# Mutations of a minibinder against a Roadblock/LC7 family protein

A lysine projecting from the middle of a strongly basic helix marked the site studied here, on a Roadblock/LC7 family protein from Syntrophoarchaeum. Its partner was a helical minibinder of 80 residues. All structures and binding outcomes below came from computation rather than experiment.

Target sequence: MLNDILKNVDGSIAVAIAGYDGMPVASAQTDPNFSIEDAVASAAMGLTYSKKMMEDASAGKVKESMTTTDAAIFFLRPIDEEYWIGMALEANGNLGKARLEMKKAIPLVQKQLQ

Starting binder sequence: SIEDLSEEEKAQVQEYAEKFAEEYLNGPGEEKLLNPNHKFTEEEIAVYKILGIDITSKTPAEIVAEFSDLLDEFLKLLAQ

Backbone model:
Amino acid sequence: MLNDILKNVDGSIAVAIAGYDGMPVASAQTDPNFSIEDAVASAAMGLTYSKKMMEDASAGKVKESMTTTDAAIFFLRPIDEEYWIGMALEANGNLGKARLEMKKAIPLVQKQLQ
Amino acid sequence: SIEDLSEEEKAQVQEYAEKFAEEYLNGPGEEKLLNPNHKFTEEEIAVYKILGIDITSKTPAEIVAEFSDLLDEFLKLLAQ
């Protein structure tokens, strides 16, 4: 499943399913030099903070968190209260396709984690 | 409702999902929706009506946001 997501998305770097404690449950990467452990740990803290911010502001539940730099796009979606899924893309990667692949993946991951 | 869709209607939604992602789920696509006079194609309108989206009282951005949320529910149903 994760390798298929990478193959379907031009400009993909990595994809991971992880807990909010910063521990990856599953991962795959196109670029072997990408530090997926460092990225997951940092992303877990950022997503936790974003969720708290939105709760404090009464702004609803976080559906997606995206960070765009001059080099990359980092794109995170909560799956449930325990897990989230994230993807890293090159800056010129196919963001639309990535978003769709993540939408397709979430219910399949939820079913497997039951 | 999404649960009542025919197999033909489900196929139409699935096929549109790929075009929708390419058209609206990227930076340029999102900017396009800032235009309140953005016009959807007949194909797009047909799919929105299949999902019960009221296209007469909403901005293009609201319609696309609603379709995106309904697409999540639709994909969840297909995964069952």

That lysine, the target's Lys103, initially met Ser68, Asp72 and Leu75 of binder helix 4. Binder helix 1 lay against the target's Lys97, Arg99, Leu100 and Lys104, while Glu30 of binder helix 2 paired with Arg99. Each round mutated the working design, meaning the best binder up to that point, and was judged against it.

## Round 1: Ala17Gly, Glu22Gln, Asp72Glu and Ala79Leu

In the variant combining Ala17Gly, Glu22Gln, Asp72Glu and Ala79Leu, the binder's predicted hold on the target was far weaker. Previously, Asp72 had formed salt bridges with the target's Arg77 and Lys103, Glu22 had hydrogen-bonded to its Asn94, Ala79 had rested on its Pro107, and Ala17 had grazed its Leu100. The variant could not be placed reliably, and no single mutation could be blamed.

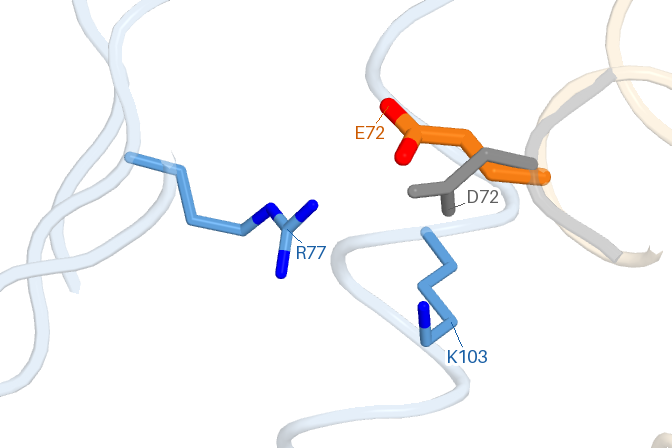
Asp72Glu is overlaid on the earlier pose near Arg77 and Lys103, with the old side chain gray, the new one orange and target residues blue. Here and below, any dashes link polar atoms that lie close in one sampled model; the text goes by what most predictions agree on, which may be fewer bonds.

## Round 2: Glu30Asp and Asp72Glu

Predicted affinity following Glu30Asp and Asp72Glu, with the working design as reference, decreased sharply. Glu30 had paired with the target's Arg99, and Asp72 with its Arg77 and Lys103, but now no dependable binding mode emerged. Both mutations preserved charge, suggesting that side-chain length mattered at one or both positions.

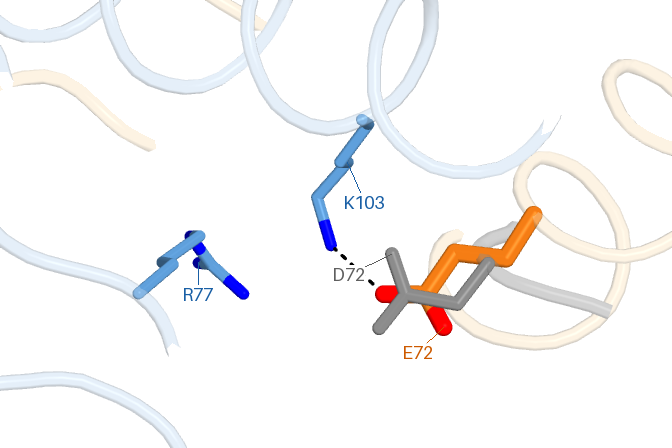
Asp72Glu is shown beside the target's Arg77 and Lys103.

## Round 3: Leu25Phe and Pro28Gly

The modelled complex bearing Leu25Phe and Pro28Gly was likely far looser than that of the working design. Phe25, in helix 1, kept leucine's contacts with the target's Arg99 and also reached its Gly96 and Lys103, while position 28 made no lasting contact in either form. These contacts did not explain the loss, although ring bulk or glycine's flexibility may have contributed.

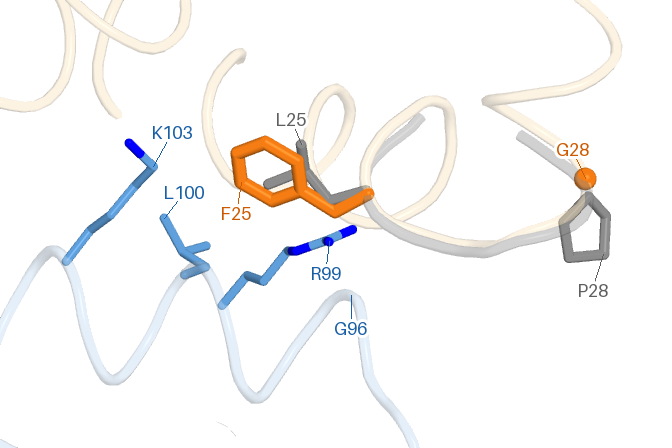
Leu25Phe and Pro28Gly appear with the target's Gly96, Arg99, Leu100 and Lys103.

## Round 4: Ile55Thr and Ser68Asp

In our computational screen, Ile55Thr with Ser68Asp was predicted to strengthen binding. Asp68 turned serine's hydrogen bond with the target's Lys103 into a salt bridge and kept the backbone hydrogen bond. This charge pairing was the plausible source of the gain, since loop position 55 lay outside the interface, but the mutations were not separated.

Elsewhere, the binder's Asn26 gained a hydrogen bond to the backbone of target Gly96, and its Pro28 settled against target Met66. The binder's Glu22, Glu30 and Asp72 lost their links to the target's Asn94, Arg99 and Arg77, respectively. Both mutations were carried forward.

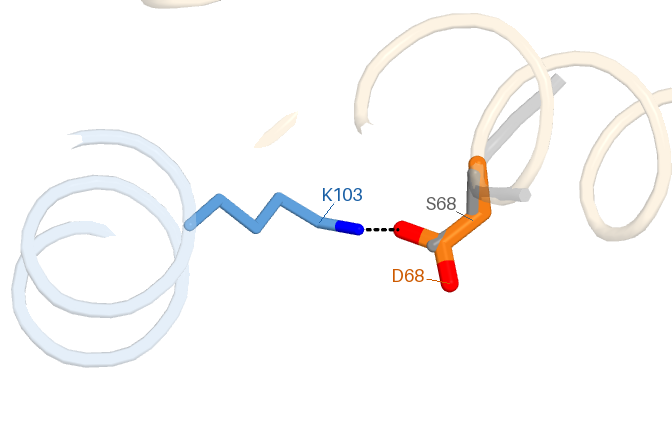
Ser68Asp is shown with the target's Lys103.

## Round 5: Ala79Glu and Gln80Glu

In the Ala79Glu and Gln80Glu variant, the binder's computed hold was weaker. At the end of helix 4, Glu79 retained alanine's contacts with the target's Pro107 and Lys111 and added its Leu108, whereas residue 80 lost a faint touch on Lys111. The binder's Asp72 regained target Arg77, but its Pro28 left target Met66. Neither new acid formed a salt bridge, so the added charge may have gone uncompensated.

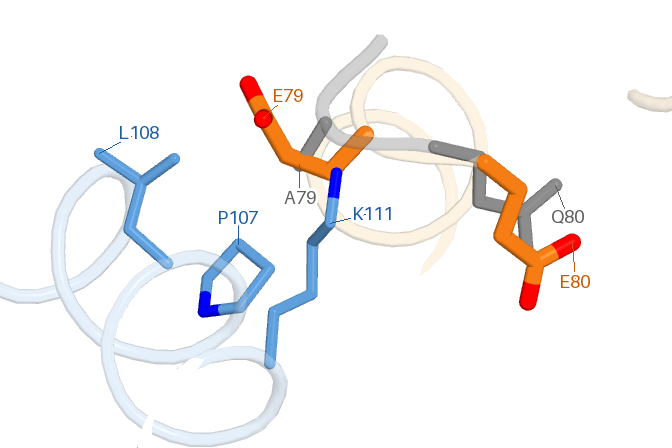
Ala79Glu and Gln80Glu appear beside the target's Pro107, Leu108 and Lys111.

## Round 6: Pro28Asp, Leu71Tyr, Asp72Tyr and Ala79Val

Following Pro28Asp, Leu71Tyr, Asp72Tyr and Ala79Val, expected affinity fell steeply. In the working design, Pro28 had touched the target's Met66, Leu71 and Asp72 had held its Lys103, and Ala79 had met its Pro107. No trustworthy arrangement was found for the variant. Losing a salt bridge, crowding the lysine with rings and placing charge beside a methionine were all possible causes.

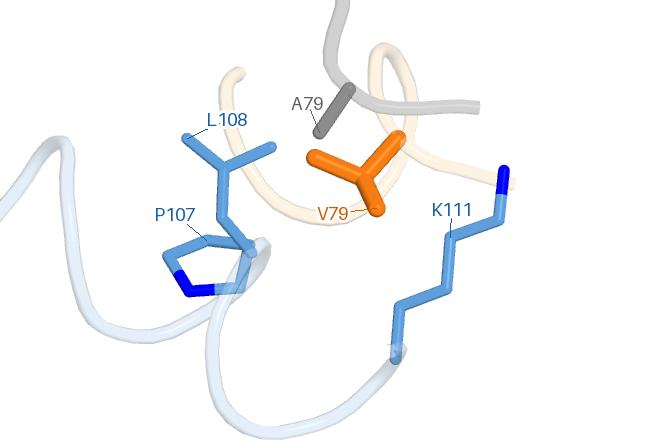
Ala79Val is drawn with the target's Pro107, Leu108 and Lys111.

## Round 7: Ala79Val

The predicted complex bearing Ala79Val alone was likely no tighter or looser than that of the working design. Valine kept the backbone hydrogen bond to the target's Lys111 and extended packing from its Pro107 to Leu108 and Lys111, without evident benefit. Alanine was retained, and the previous round's loss probably arose from the other mutations.

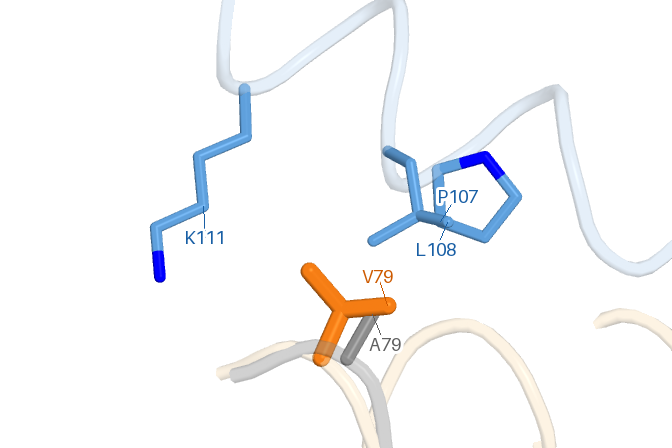
Ala79Val is shown against the target's Pro107, Leu108 and Lys111.

## Round 8: Leu25Glu

In the screen, Leu25Glu was predicted to weaken binding. Leucine had lain against the target's Arg99 and bonded to it through the backbone, whereas glutamate sat against the target's Asn94 and Leu95. The binder's Asn26, Pro28 and Leu71 also lost contacts, although its Asp72 recovered target Arg77. The arginine's hydrocarbon stem apparently suited a nonpolar neighbour here better than an acid.

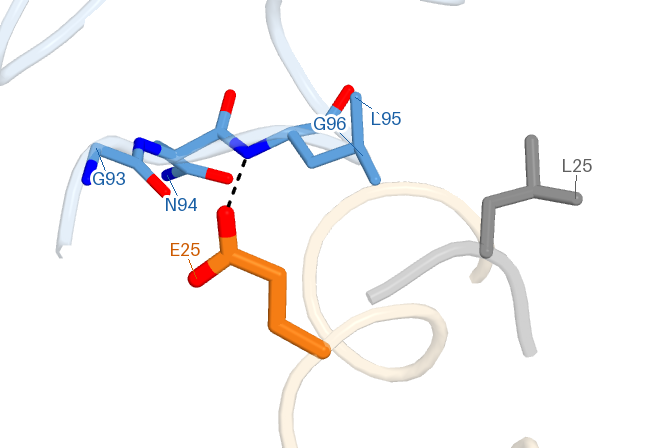
Leu25Glu appears near the target's Gly93, Asn94, Leu95 and Gly96, with the old binder overlaid on the new pose.

## Round 9: Glu18Ile, Asp68Leu, Asp69Glu and Asp72Phe

In the variant carrying Glu18Ile, Asp68Leu, Asp69Glu and Asp72Phe, the modelled hold was much weaker. Glu18 had formed salt bridges with the target's Lys97 and Lys104, Asp69 with its Lys63, and Asp68 and Asp72 with its Lys103. The variant's position was uncertain, plausibly because three acids facing a basic surface had become hydrophobic.

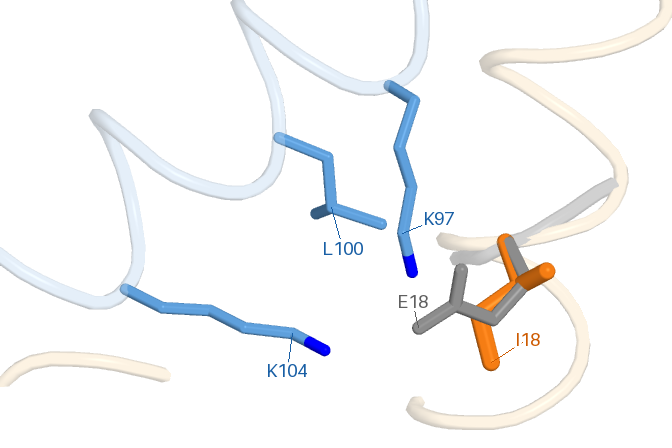
Glu18Ile is superposed on the earlier pose beside the target's Lys97, Leu100 and Lys104.

## Round 10: Asp68Leu

Computed affinity following Asp68Leu decreased greatly relative to the working design. Leucine could not reproduce aspartate's salt bridge with the target's Lys103, and no reliable complex was obtained. Because serine had also supported a complex, position 68 appeared to need a polar partner for the lysine's charged tip.

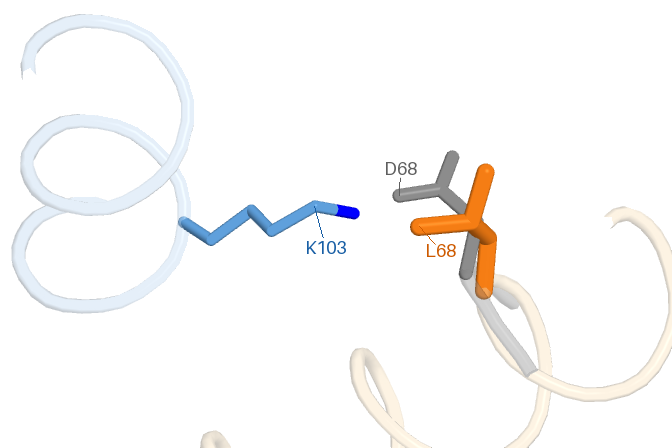
Asp68Leu is overlaid on the earlier pose next to the target's Lys103.

## Round 11: Gly27Phe

The modelled complex bearing Gly27Phe was likely tighter than that of the working design. Glycine, in helix 2, had offered only a backbone hydrogen bond to the target's Arg99. Phenylalanine instead packed against the target's Met66, Thr68 and Leu95, while the binder's Pro28 gave up Met66. The ring presumably helped by covering a largely nonpolar patch beyond glycine's reach, and it joined the working design.

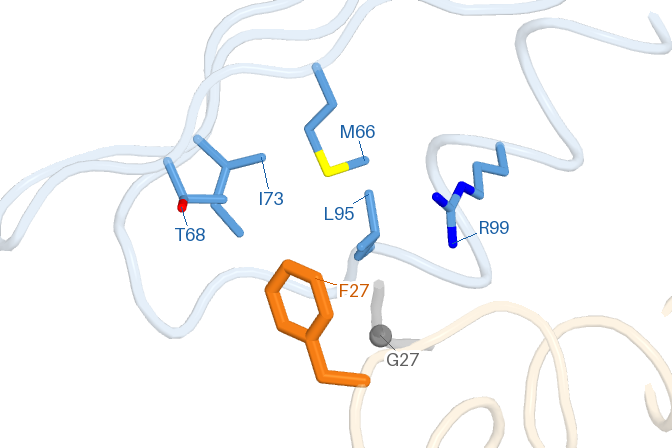
Gly27Phe is shown among the target's Met66, Thr68, Ile73, Leu95 and Arg99.

## Round 12: Ala21Phe and Glu30Lys

Our screen predicted that Ala21Phe with Glu30Lys would weaken binding severely. Ala21 had rested on the target's Leu100, and phenylalanine spread onto its Gly96, Arg99 and Lys103 as well. Glu30, by now paired with target Arg99 again, became a lysine without a stable partner. Within the binder, Glu22 and Asp72 gained target contacts, while Leu25 and Lys76 lost packing. Crowding by the ring, the charge reversal or both may have been responsible.

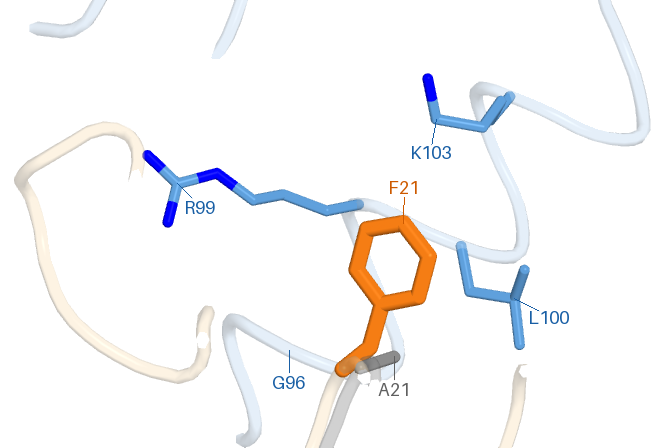
Ala21Phe appears with the target's Gly96, Arg99, Leu100 and Lys103.

## Round 13: Glu22Asp, Leu25Tyr, Glu30Asp and Leu71Ile

With Glu22Asp, Leu25Tyr, Glu30Asp and Leu71Ile, the binder's predicted hold was far weaker. Tyr25 kept a backbone hydrogen bond with the target's Gly96, but positions 25 and 30 both released its Arg99, and Ile71 only brushed its Lys103, where leucine had packed. New bonds from Asp22 to target Asn94 and from Asp72 to target Arg77 apparently could not compensate.

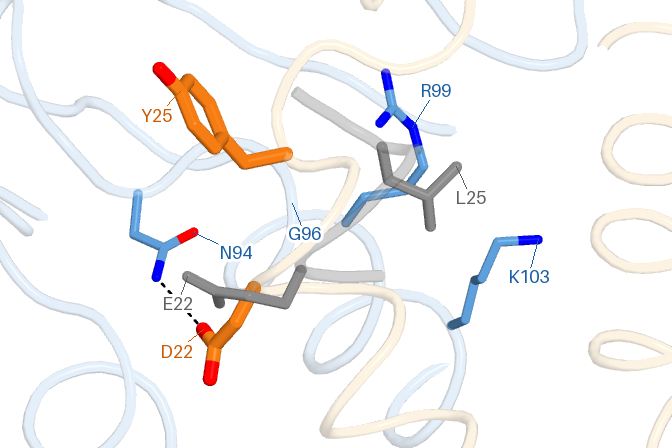
Leu25Tyr and Glu22Asp are drawn with the target's Asn94, Gly96, Arg99 and Lys103.

## Round 14: Glu22Gln and Leu25Glu

Expected affinity following Glu22Gln and Leu25Glu decreased. Position 22 had no persistent contact before or after. Glu25 kept the backbone hydrogen bond to the target's Arg99 but lost leucine's packing there and its bond to target Gly96. As in round 8, the loss of nonpolar contact was a reasonable explanation.

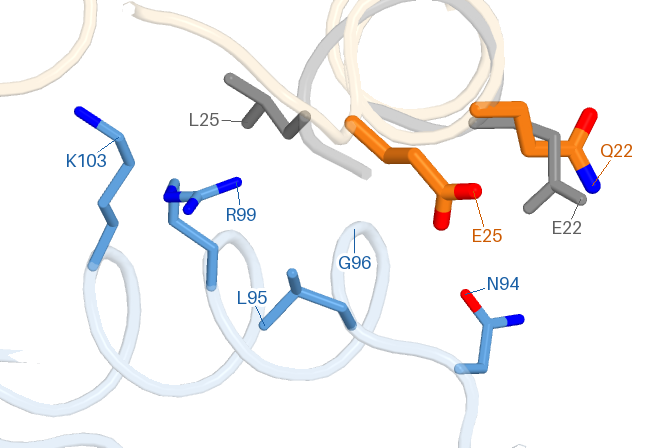
Leu25Glu and Glu22Gln appear with the target's Asn94, Leu95, Gly96, Arg99 and Lys103.

## Round 15: Glu22Lys, Leu71Phe, Asp72Glu and Leu75Met

The computed complex bearing Glu22Lys, Leu71Phe, Asp72Glu and Leu75Met was likely much looser than that of the working design. Glu22 had been unengaged, but Leu71, Asp72 and Leu75 had surrounded the target's Lys103, with Leu75 also touching its Lys104. The variant had no well-defined placement, perhaps because the close fit around Lys103 was disturbed.

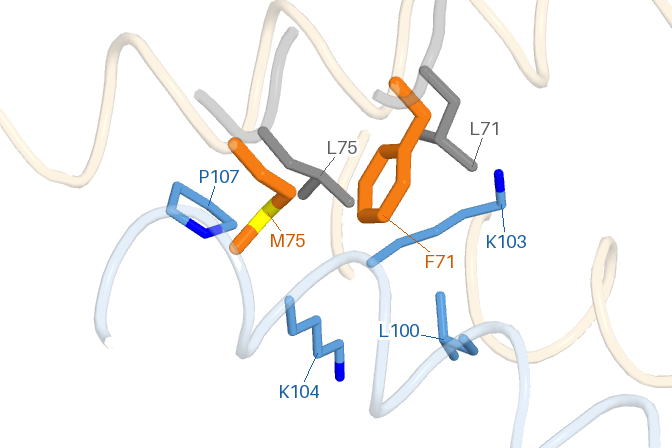
Leu75Met and Leu71Phe are shown with the target's Leu100, Lys103, Lys104 and Pro107.

## Round 16: Glu22Asp, Pro28Ala, Glu31Ala and Leu33Val

In our screen, Glu22Asp, Pro28Ala, Glu31Ala and Leu33Val together were predicted to strengthen binding. None of these positions consistently touched the target before or after, although the binder's Leu25 gained packing against target Gly96. The contacts thus explained little, and an adjustment of helix 2, which held three of the mutations, remained conjecture. All four were kept.

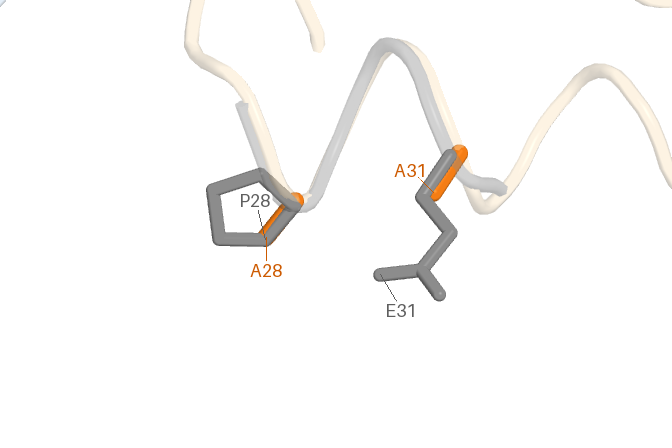
Pro28Ala and Glu31Ala are shown with no target residue near enough to draw.

## The resulting design and the target's preferences

The round 16 design was the best overall and was predicted to bind far better than the starting binder. It carried Glu22Asp, Gly27Phe, Pro28Ala, Glu31Ala, Leu33Val, Ile55Thr and Ser68Asp.

Final binder sequence: SIEDLSEEEKAQVQEYAEKFADEYLNFAGEAKVLNPNHKFTEEEIAVYKILGIDTTSKTPAEIVAEFDDLLDEFLKLLAQ

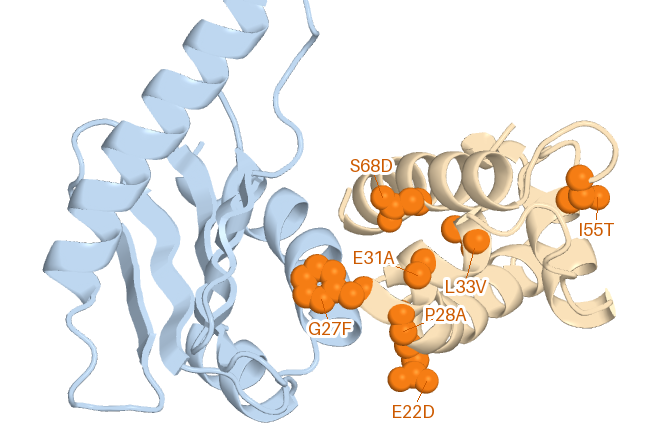
The whole final complex is shown with the target pale blue, the binder pale orange and side chains that differ from the start as orange spheres.

The predictions favored a binder that met both the charged tips and the nonpolar stems of the target's basic residues. Around target Lys103, this meant aspartates at binder positions 68 and 72 and leucines at 71 and 75. Further salt bridges joined the binder's Glu18 to target Lys97 and Lys104, its Glu30 to target Arg99, and its Asp69 to target Lys63.

They also favored phenylalanine at binder position 27, covering the target's Met66, Thr68, Ile73 and Leu95, and leucine at 25, against its Gly96 and Arg99. Alanine sufficed at binder positions 21 and 79, with valine tolerated at 79.

The clearest changes to avoid, in these models, were leucine at 68 and glutamate at 25. Rings at 21, 25 or 71 and replacements of Glu30 or Asp72 also fared poorly, though only ever alongside other mutations. Neither conserving a charge nor adding contacts guaranteed that predicted binding would be maintained.